The starting design was a 125-residue nanobody, modelled against phosphoglycolate phosphatase from Eubacteriales with all three of its CDR loops touching the enzyme.

Target sequence: MNAESIIFDMDGTLWDSSENVAASWSETIRSSGDPLLRNKTITGSDLRSVMGMTMVEIAAKLFPELTETRRIDILEKCGENEKNYLAANGGELYPQLEETLSALSKSHRLFIVSNCQNGYIEAFFEYYSLERYFTDYLCWGDTHKPKSETLKLIMQKNHCTSAVYVGDTQGDFDAASAAGIPFIHAAYGFGELTSPPAASAASVFELVKIFE

Starting nanobody: QLQLQESGPGLVKPSETLSLTCTVSGGSGINYNYYWGWIRQPPGKGLEWIGHISYRGYPYYNPSLENRVTISVDTSKNQFSLKLSSVTAADTAVYYCARTRAFPYPPDPGEIDYRGQGTLVTVSS

Predicted starting complex, target first:
Amino acid sequence: MNAESIIFDMDGTLWDSSENVAASWSETIRSSGDPLLRNKTITGSDLRSVMGMTMVEIAAKLFPELTETRRIDILEKCGENEKNYLAANGGELYPQLEETLSALSKSHRLFIVSNCQNGYIEAFFEYYSLERYFTDYLCWGDTHKPKSETLKLIMQKNHCTSAVYVGDTQGDFDAASAAGIPFIHAAYGFGELTSPPAASAASVFELVKIFE
Amino acid sequence: QLQLQESGPGLVKPSETLSLTCTVSGGSGINYNYYWGWIRQPPGKGLEWIGHISYRGYPYYNPSLENRVTISVDTSKNQFSLKLSSVTAADTAVYYCARTRAFPYPPDPGEIDYRGQGTLVTVSS
Repeated sequence: MNAESIIFDMDGTLWDSSENVAASWSETIRSSGDPLLRNKTITGSDLRSVMGMTMVEIAAKLFPELTETRRIDILEKCGENEKNYLAANGGELYPQLEETLSALSKSHRLFIVSNCQNGYIEAFFEYYSLERYFTDYLCWGDTHKPKSETLKLIMQKNHCTSAVYVGDTQGDFDAASAAGIPFIHAAYGFGELTSPPAASAASVFELVKIFE
Repeated sequence: QLQLQESGPGLVKPSETLSLTCTVSGGSGINYNYYWGWIRQPPGKGLEWIGHISYRGYPYYNPSLENRVTISVDTSKNQFSLKLSSVTAADTAVYYCARTRAFPYPPDPGEIDYRGQGTLVTVSS
């Protein structure tokens, strides 16, 4: 695969944060005291099923019993605790992530584009000290736009001459397609595709071979 | 402790540009966990959200104002700014800079966790 720039999703591509996010959200839910949430449990599996969605989409799917106003309230509280929790505790990096980033950065500019809230990418960087490998990053919390538009913005801002998106879900494929760039499937992540990617990686380190 | 301070001219002529700066001091300064924004209160009216900007420099504006408003941030100076072009008497208000929650929706003005003391800007000939 020949590209000047490689743009990564976060969850299901660089790391699996699902168990730590579930722990932080369960703590927030328990502390809320909301009677509609008395018996509510959020598991790592629940979060893996919504990875890549925006915070608004996740709230509607995981808290259908709440009104929109109460979803916004609980989402804000979950999001606040999540950022603090991940900055302090991290998640689970996929094996050989730093080795892969180091190798790819020798010949490519690296970027992150994610549907996450603002501060989420920075919490990841704070815990793992990986910011030095990336030229730029953006998330839905920065742009308030669909991922395809955030991809276009980061490419325009950075004058990318050619780019590839690496992600794990059908939503990531759709965003790359709408942004007019090839998609590499992180098959080791959370999602499955119904559309053919340009290539698939069974591990993050396989990306080194794909971009040779 | 976090403090936000508005500065800029208190009098602006019609059709000109209103320009304000917010200086953030104390706490963690301007940081990535929050949005940095502007609200205003016209005389005898409620608070109106103008817009905000992320730490990364990406603004989001009230649709009713977006053609006239520019918000920018300079994290090295712990400052962010408001420019509102083509002002009329309807733009006379007390202007506040504010730190807002990380959630992406425009905040309810009553849910802003920190704001400045405000500065009156009068649009008059």

Residues are numbered sequentially along each chain, not by an antibody scheme. In CDR1, Tyr32, Asn33 and Tyr35 met a polar patch that included the target's Lys83, Asn118 and Glu122. In CDR2, Ser54, Arg56 and Tyr58 gathered around the target's Asp142 and a nearby strand. CDR3 reached a target helix, where the binder's Arg101 formed salt bridges with the target's Glu76 and Glu80.

Each mutant was made from, and compared with, the best design so far, called the baseline. All structures and effects described here were computed by a model, not measured.

## Tyr32 to Gly

Changing Tyr32 to Gly in CDR1 reduced predicted binding. The tyrosine had rested against the target's Gly119 and Glu122 and hydrogen-bonded to Glu126, while its backbone bonded to the target's Asn118. The mutant could not be placed reliably. Glycine offers no side chain and makes a backbone more flexible, either of which may have mattered.

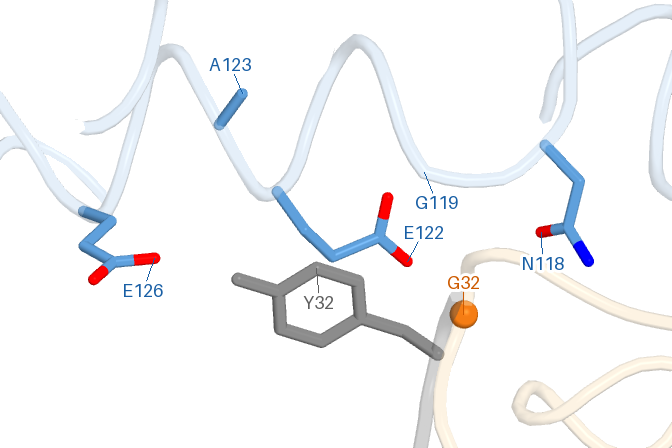
Tyr32 to Gly, with the old side chain in gray, the new residue in orange and target residues, including Asn118, Glu122 and Glu126, in blue. Dashes in these pictures mark polar contacts in a single prediction; the text counts only contacts that most of the models share.

## Ser54 to Tyr

In CDR2, Ser54 to Tyr was computed to be unfavorable. Serine had made a hydrogen bond to the target's Asp142, and with tyrosine the nanobody's position became uncertain. A bulky ring probably did not fit where the small hydroxyl had been.

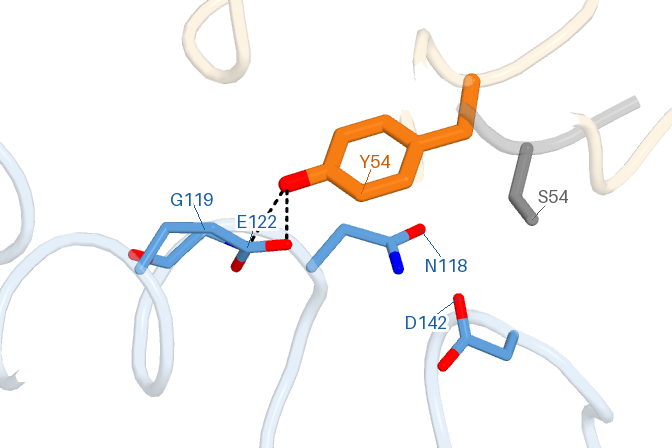
Ser54 to Tyr beside the target's Asn118, Glu122 and Asp142.

## Tyr32 to His

Predicted binding was essentially unchanged by Tyr32 to His, so the baseline kept tyrosine. Histidine preserved the backbone hydrogen bond to the target's Asn118 and still lay against Glu122, but lost the contacts with the target's Gly119 and Glu126. Those contacts apparently contributed little.

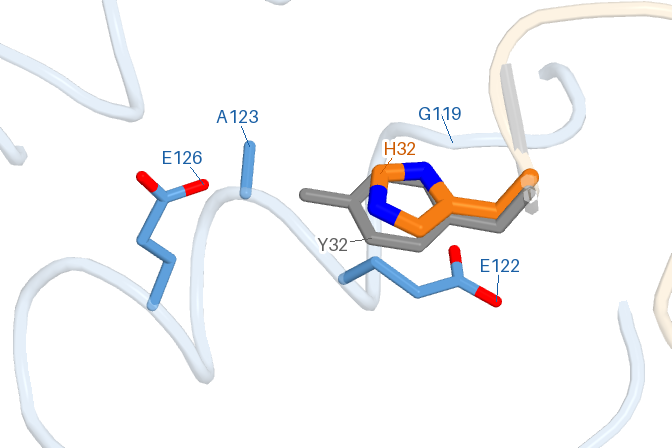
Tyr32 to His near the target's Gly119, Glu122 and Glu126.

## Tyr60 to Lys

The CDR2 mutation Tyr60 to Lys was about neutral in silico and was not carried forward. Both side chains leaned on the target's His144. Lysine's long hydrocarbon stem may have been an adequate substitute for the ring.

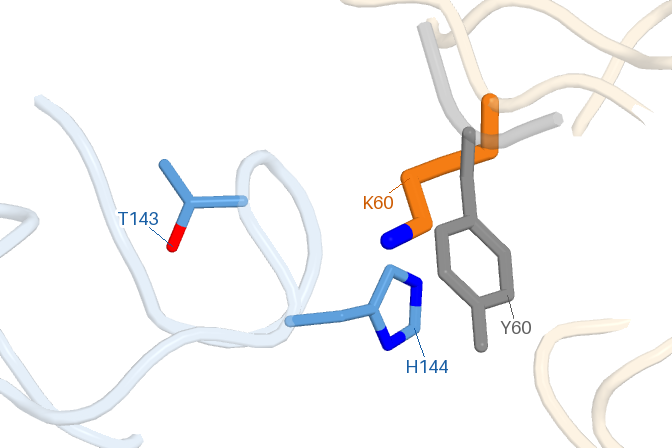
Tyr60 to Lys with the target's Thr143 and His144.

## Tyr58 to Trp

The modelled interface deteriorated on changing Tyr58 to Trp. This CDR2 tyrosine had packed against the target's Leu138 and Asp142 while hydrogen-bonding to Lys157. The mutant gave no dependable binding geometry. Tryptophan is larger and lacks a hydroxyl to accept a bond from lysine, so being aromatic was seemingly not enough.

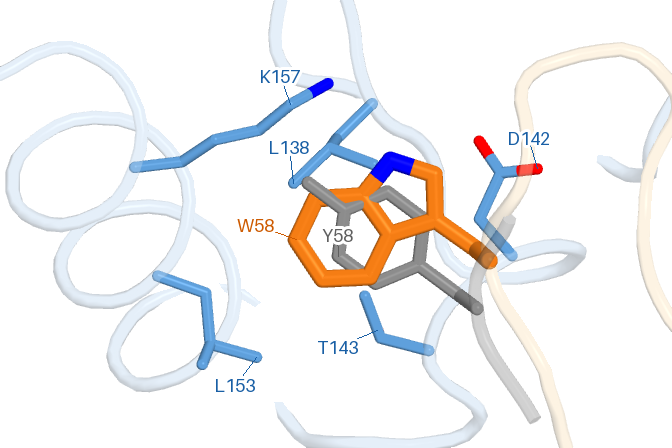
Tyr58 to Trp among the target's Leu138, Asp142 and Lys157.

## Tyr32 to Ser

Tyr32 to Ser was predicted to improve binding, and this mutant became the baseline. The nanobody shifted on the target. Serine gave up tyrosine's contacts, instead hydrogen-bonding to the target's Lys83 through both backbone and side chain and resting against Asn118.

The binder's Asn33 now used its side chain rather than its backbone to bond to the target's Lys83, and packed against Glu80. The binder's Tyr35 traded packing for a hydrogen bond with the target's Asn118, while the binder's Ser54 lost its bond to the target's Asp142. Since glycine had done poorly, the benefit plausibly came from a short hydroxyl side chain and the new seating, more than from removing the ring.

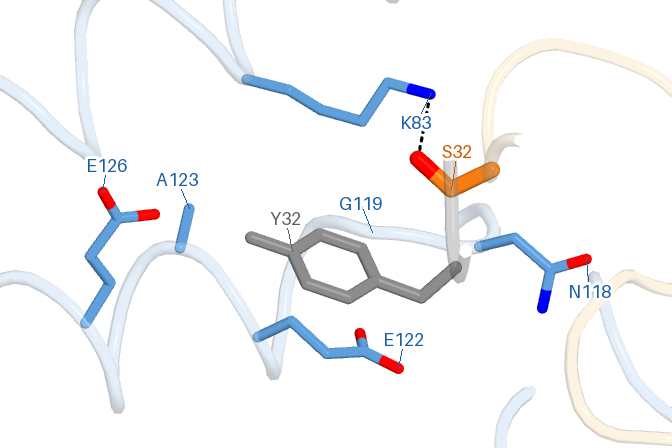
Tyr32 to Ser with the target's Lys83, Asn118, Glu122 and Glu126.

## Ser54 to Arg

On the new baseline, Ser54 to Arg sharply reduced predicted binding. Serine now only grazed the target's Asn118 and Asp142, and the arginine mutant had no trustworthy placement. A positive charge near aspartate might seem attractive, but, as with tyrosine, the side chain was probably too large for the space.

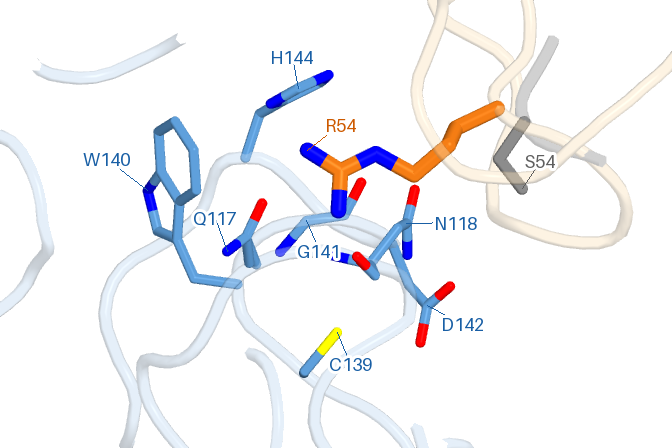
Ser54 to Arg, laid onto the earlier design's pose, near the target's Asn118, Trp140 and Asp142.

## Arg56 to Tyr

Changing Arg56 to Tyr was computed to be strongly unfavorable. This CDR2 arginine had formed salt bridges with the target's Glu122, Asp136 and Asp142, and had both packed against the target's Tyr137 and bonded to its backbone. The model could not settle on a complex for the mutant. A neutral ring presumably could not replace a positive group within that acidic cluster.

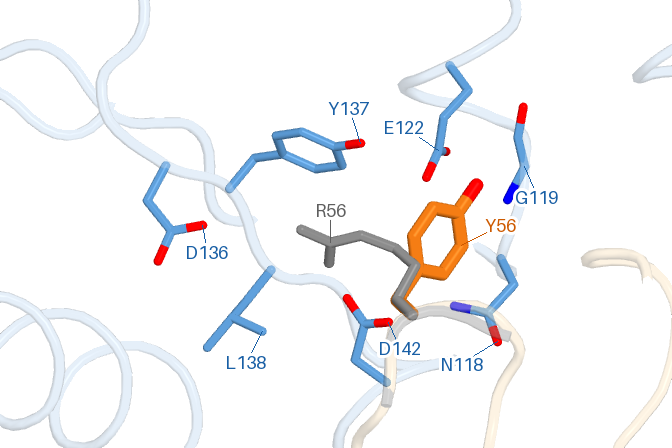
Arg56 to Tyr, overlaid on the earlier design's pose, with the target's Glu122, Asp136, Tyr137 and Asp142.

## Arg101 to His

In CDR3, Arg101 to His underperformed the baseline in silico. Since the shift, arginine had paired with Asp73 and Glu76 on the target helix. Histidine is shorter and mostly uncharged at neutral pH, so it likely could not sustain those salt bridges, although the mutant's structure was too uncertain to show this.

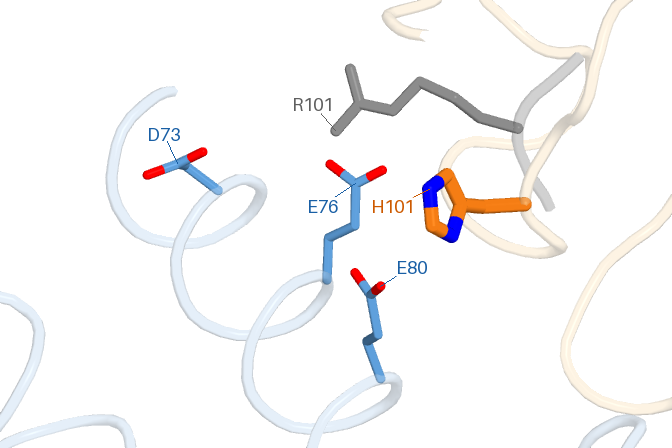
Arg101 to His opposite the target's Asp73, Glu76 and Glu80.

## Asn33 to Asp

Asn33 to Asp, in CDR1, was predicted to impair binding. Asparagine had hydrogen-bonded to the target's Glu80 and Lys83, a suitable job for an amide that both donates and accepts. No reliable arrangement emerged with aspartate. It has nearly the same shape, but loses the donor and would probably be repelled by that glutamate.

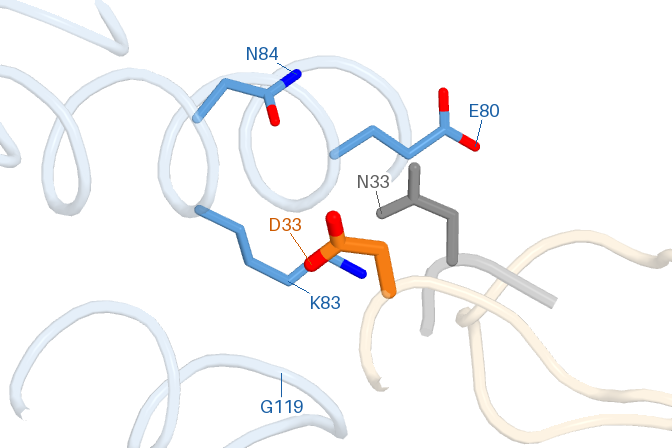
Asn33 to Asp near the target's Glu80, Lys83 and Asn84.

## Asn33 to Ser

With Asn33 to Ser, the modelled interface deteriorated. Serine lost the contact with the target's Glu80 and held Lys83 only through a backbone bond. The binder's Ser32 also lost its side-chain bond to that lysine, and both it and Tyr35 lost contacts with the target's Asn118. Elsewhere, the binder's Ser54 regained its bond to the target's Asp142, but the binder's Arg56 approached the target's like-charged Lys157. Serine was perhaps too short to do the amide's job.

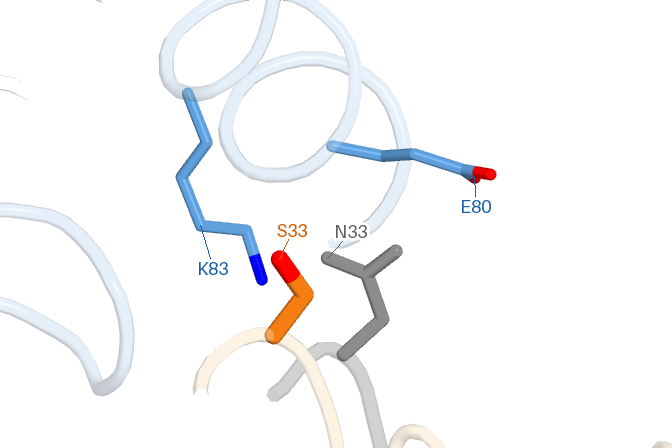
Asn33 to Ser beside the target's Glu80 and Lys83.

## Ser54 to Asn

Changing Ser54 to Asn greatly improved predicted binding, and the mutation joined Ser32 in the baseline. Where serine had scarcely reached the target's Asn118 and Asp142, asparagine hydrogen-bonded to both. Next door, the binder's Tyr55 gained a bond to the backbone of the target's Gly119. Asparagine appears to have been long enough to span the gap without the bulk of tyrosine or arginine.

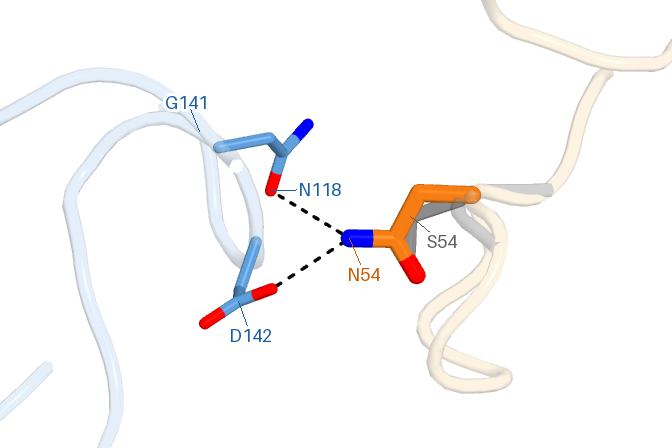
Ser54 to Asn with the target's Asn118, Gly141 and Asp142.

## Gly29 to Val

The Gly29 to Val mutant outperformed the baseline in silico and replaced it. Neither residue at this CDR1 position made a consistent contact with the target, so contacts do not explain the gain. Valine may have restricted the loop's flexibility, but that is conjecture.

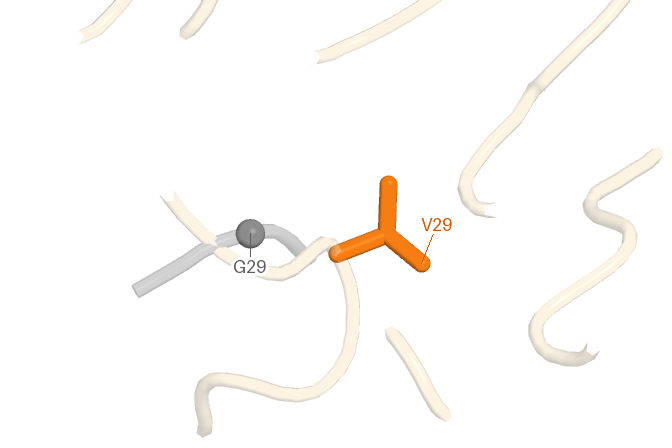
Gly29 to Val, with the old binder laid onto the new pose and no target residue close enough to draw.

## Tyr35 to His

Tyr35 to His was computed to be unfavorable. Histidine kept this CDR1 position against the target's His144 but lost the hydrogen bond to the backbone of the target's Gly141, probably for lack of reach. CDR3 gained a salt bridge to the target's Glu80 and packing against its Val56 and Trp140, which evidently did not compensate.

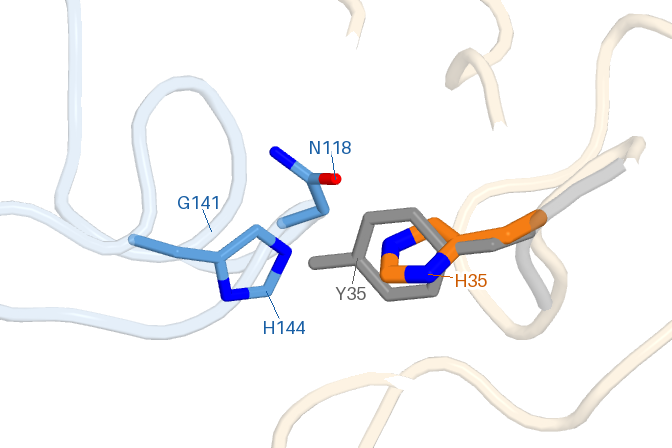
Tyr35 to His near the target's Asn118, Gly141 and His144.

## Tyr58 to Glu

After the mutation of Tyr58 to Glu, predicted binding fell steeply. Tyrosine had still been lying against the target's Leu138 and Asp142 and bonding to Lys157, whereas the mutant could not be positioned with any certainty. Glutamate could in principle pair with the lysine, but it would sacrifice the ring's packing and bring negative charge beside the aspartate. Together with the tryptophan result, this suggested that both ring and hydroxyl mattered.

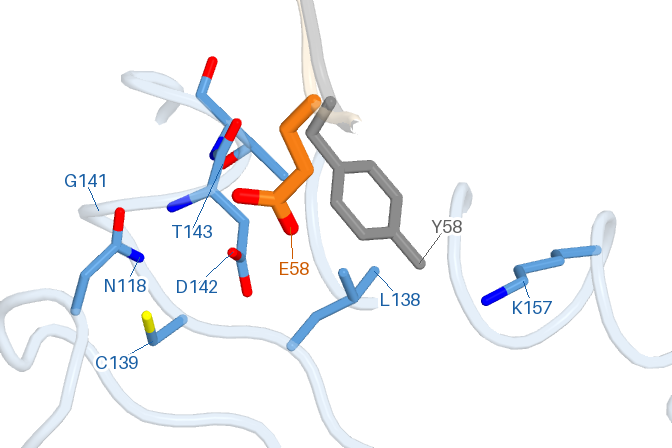
Tyr58 to Glu, superimposed on the earlier design's pose, with the target's Leu138, Asp142 and Lys157.

## Arg56 to Tyr, with Val29 and Asn54

Tested on the updated baseline, Arg56 to Tyr was again predicted to impair binding severely. Here arginine had formed salt bridges with the target's Glu122 and Asp142 and retained its bond to the backbone of the target's Tyr137. The mutant's placement was once more unresolved. The added hydrogen bonds nearby had apparently not made the charge dispensable.

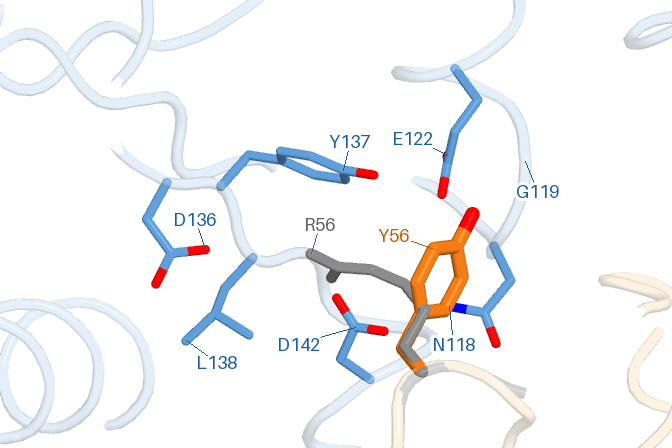
Arg56 to Tyr, laid onto the earlier design's pose, among the target's Glu122, Tyr137 and Asp142.

## Ser32 to Asp

Changing Ser32 to Asp made the modelled interface deteriorate drastically. Serine had hydrogen-bonded to the target's Lys83 and touched Asn118, and no convincing complex was obtained with aspartate. Despite the nearby lysine, a negative charge may have been unwelcome so near the target's Glu122.

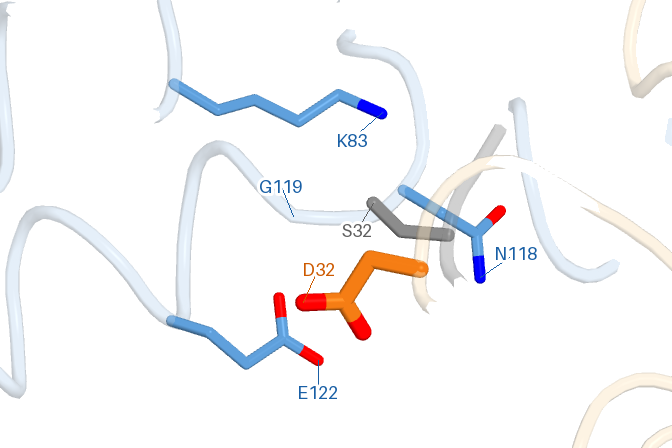
Ser32 to Asp with the target's Lys83, Asn118 and Glu122.

## What the predictions favor

The best design overall combined Tyr32 to Ser, Ser54 to Asn and Gly29 to Val. It far outperformed the starting nanobody in silico, and its interface was predicted with confidence.

Final nanobody: QLQLQESGPGLVKPSETLSLTCTVSGGSVINSNYYWGWIRQPPGKGLEWIGHINYRGYPYYNPSLENRVTISVDTSKNQFSLKLSSVTAADTAVYYCARTRAFPYPPDPGEIDYRGQGTLVTVSS

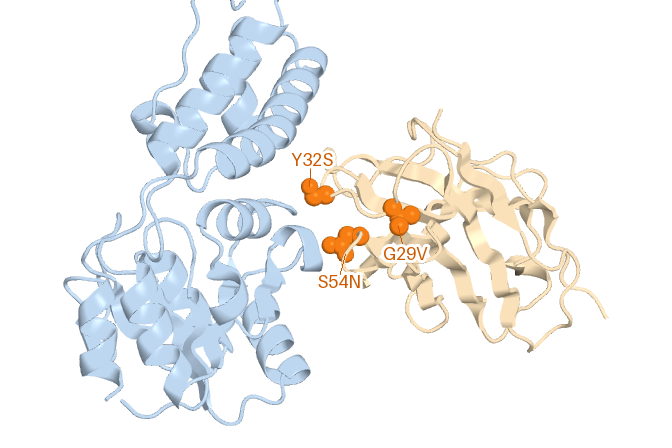
The whole final complex, with the target in pale blue, the binder in pale orange and the side chains that differ from the start as orange spheres.

Against this target, the predictions favor closely fitted polar contacts, especially from CDR2. Binder position 54 does best with a compact amide that reaches the target's Asn118 and Asp142. Position 56 calls for arginine facing the target's Glu122 and Asp142, and position 58 for tyrosine, with its ring on the target's Leu138 and its hydroxyl toward Lys157.

In CDR1, the models prefer neutral hydrogen-bonding side chains: Ser32 and Asn33 beside the target's Lys83, and Tyr35 reaching the target's backbone at Gly141. Valine is preferred to glycine at binder position 29, despite making no steady contact. In CDR3, Arg101 suits the target's acidic helix, while CDR2 position 60 tolerates either tyrosine or lysine.

On the binder, the predictions argue against bulky residues at 54, tryptophan at 58, glycine at 32, shorter side chains at 33 or 35, and giving up the arginine at 56 or 101. They also disfavor acidic residues at 32, 33 and 58, where each inviting target lysine has an acidic neighbor close by.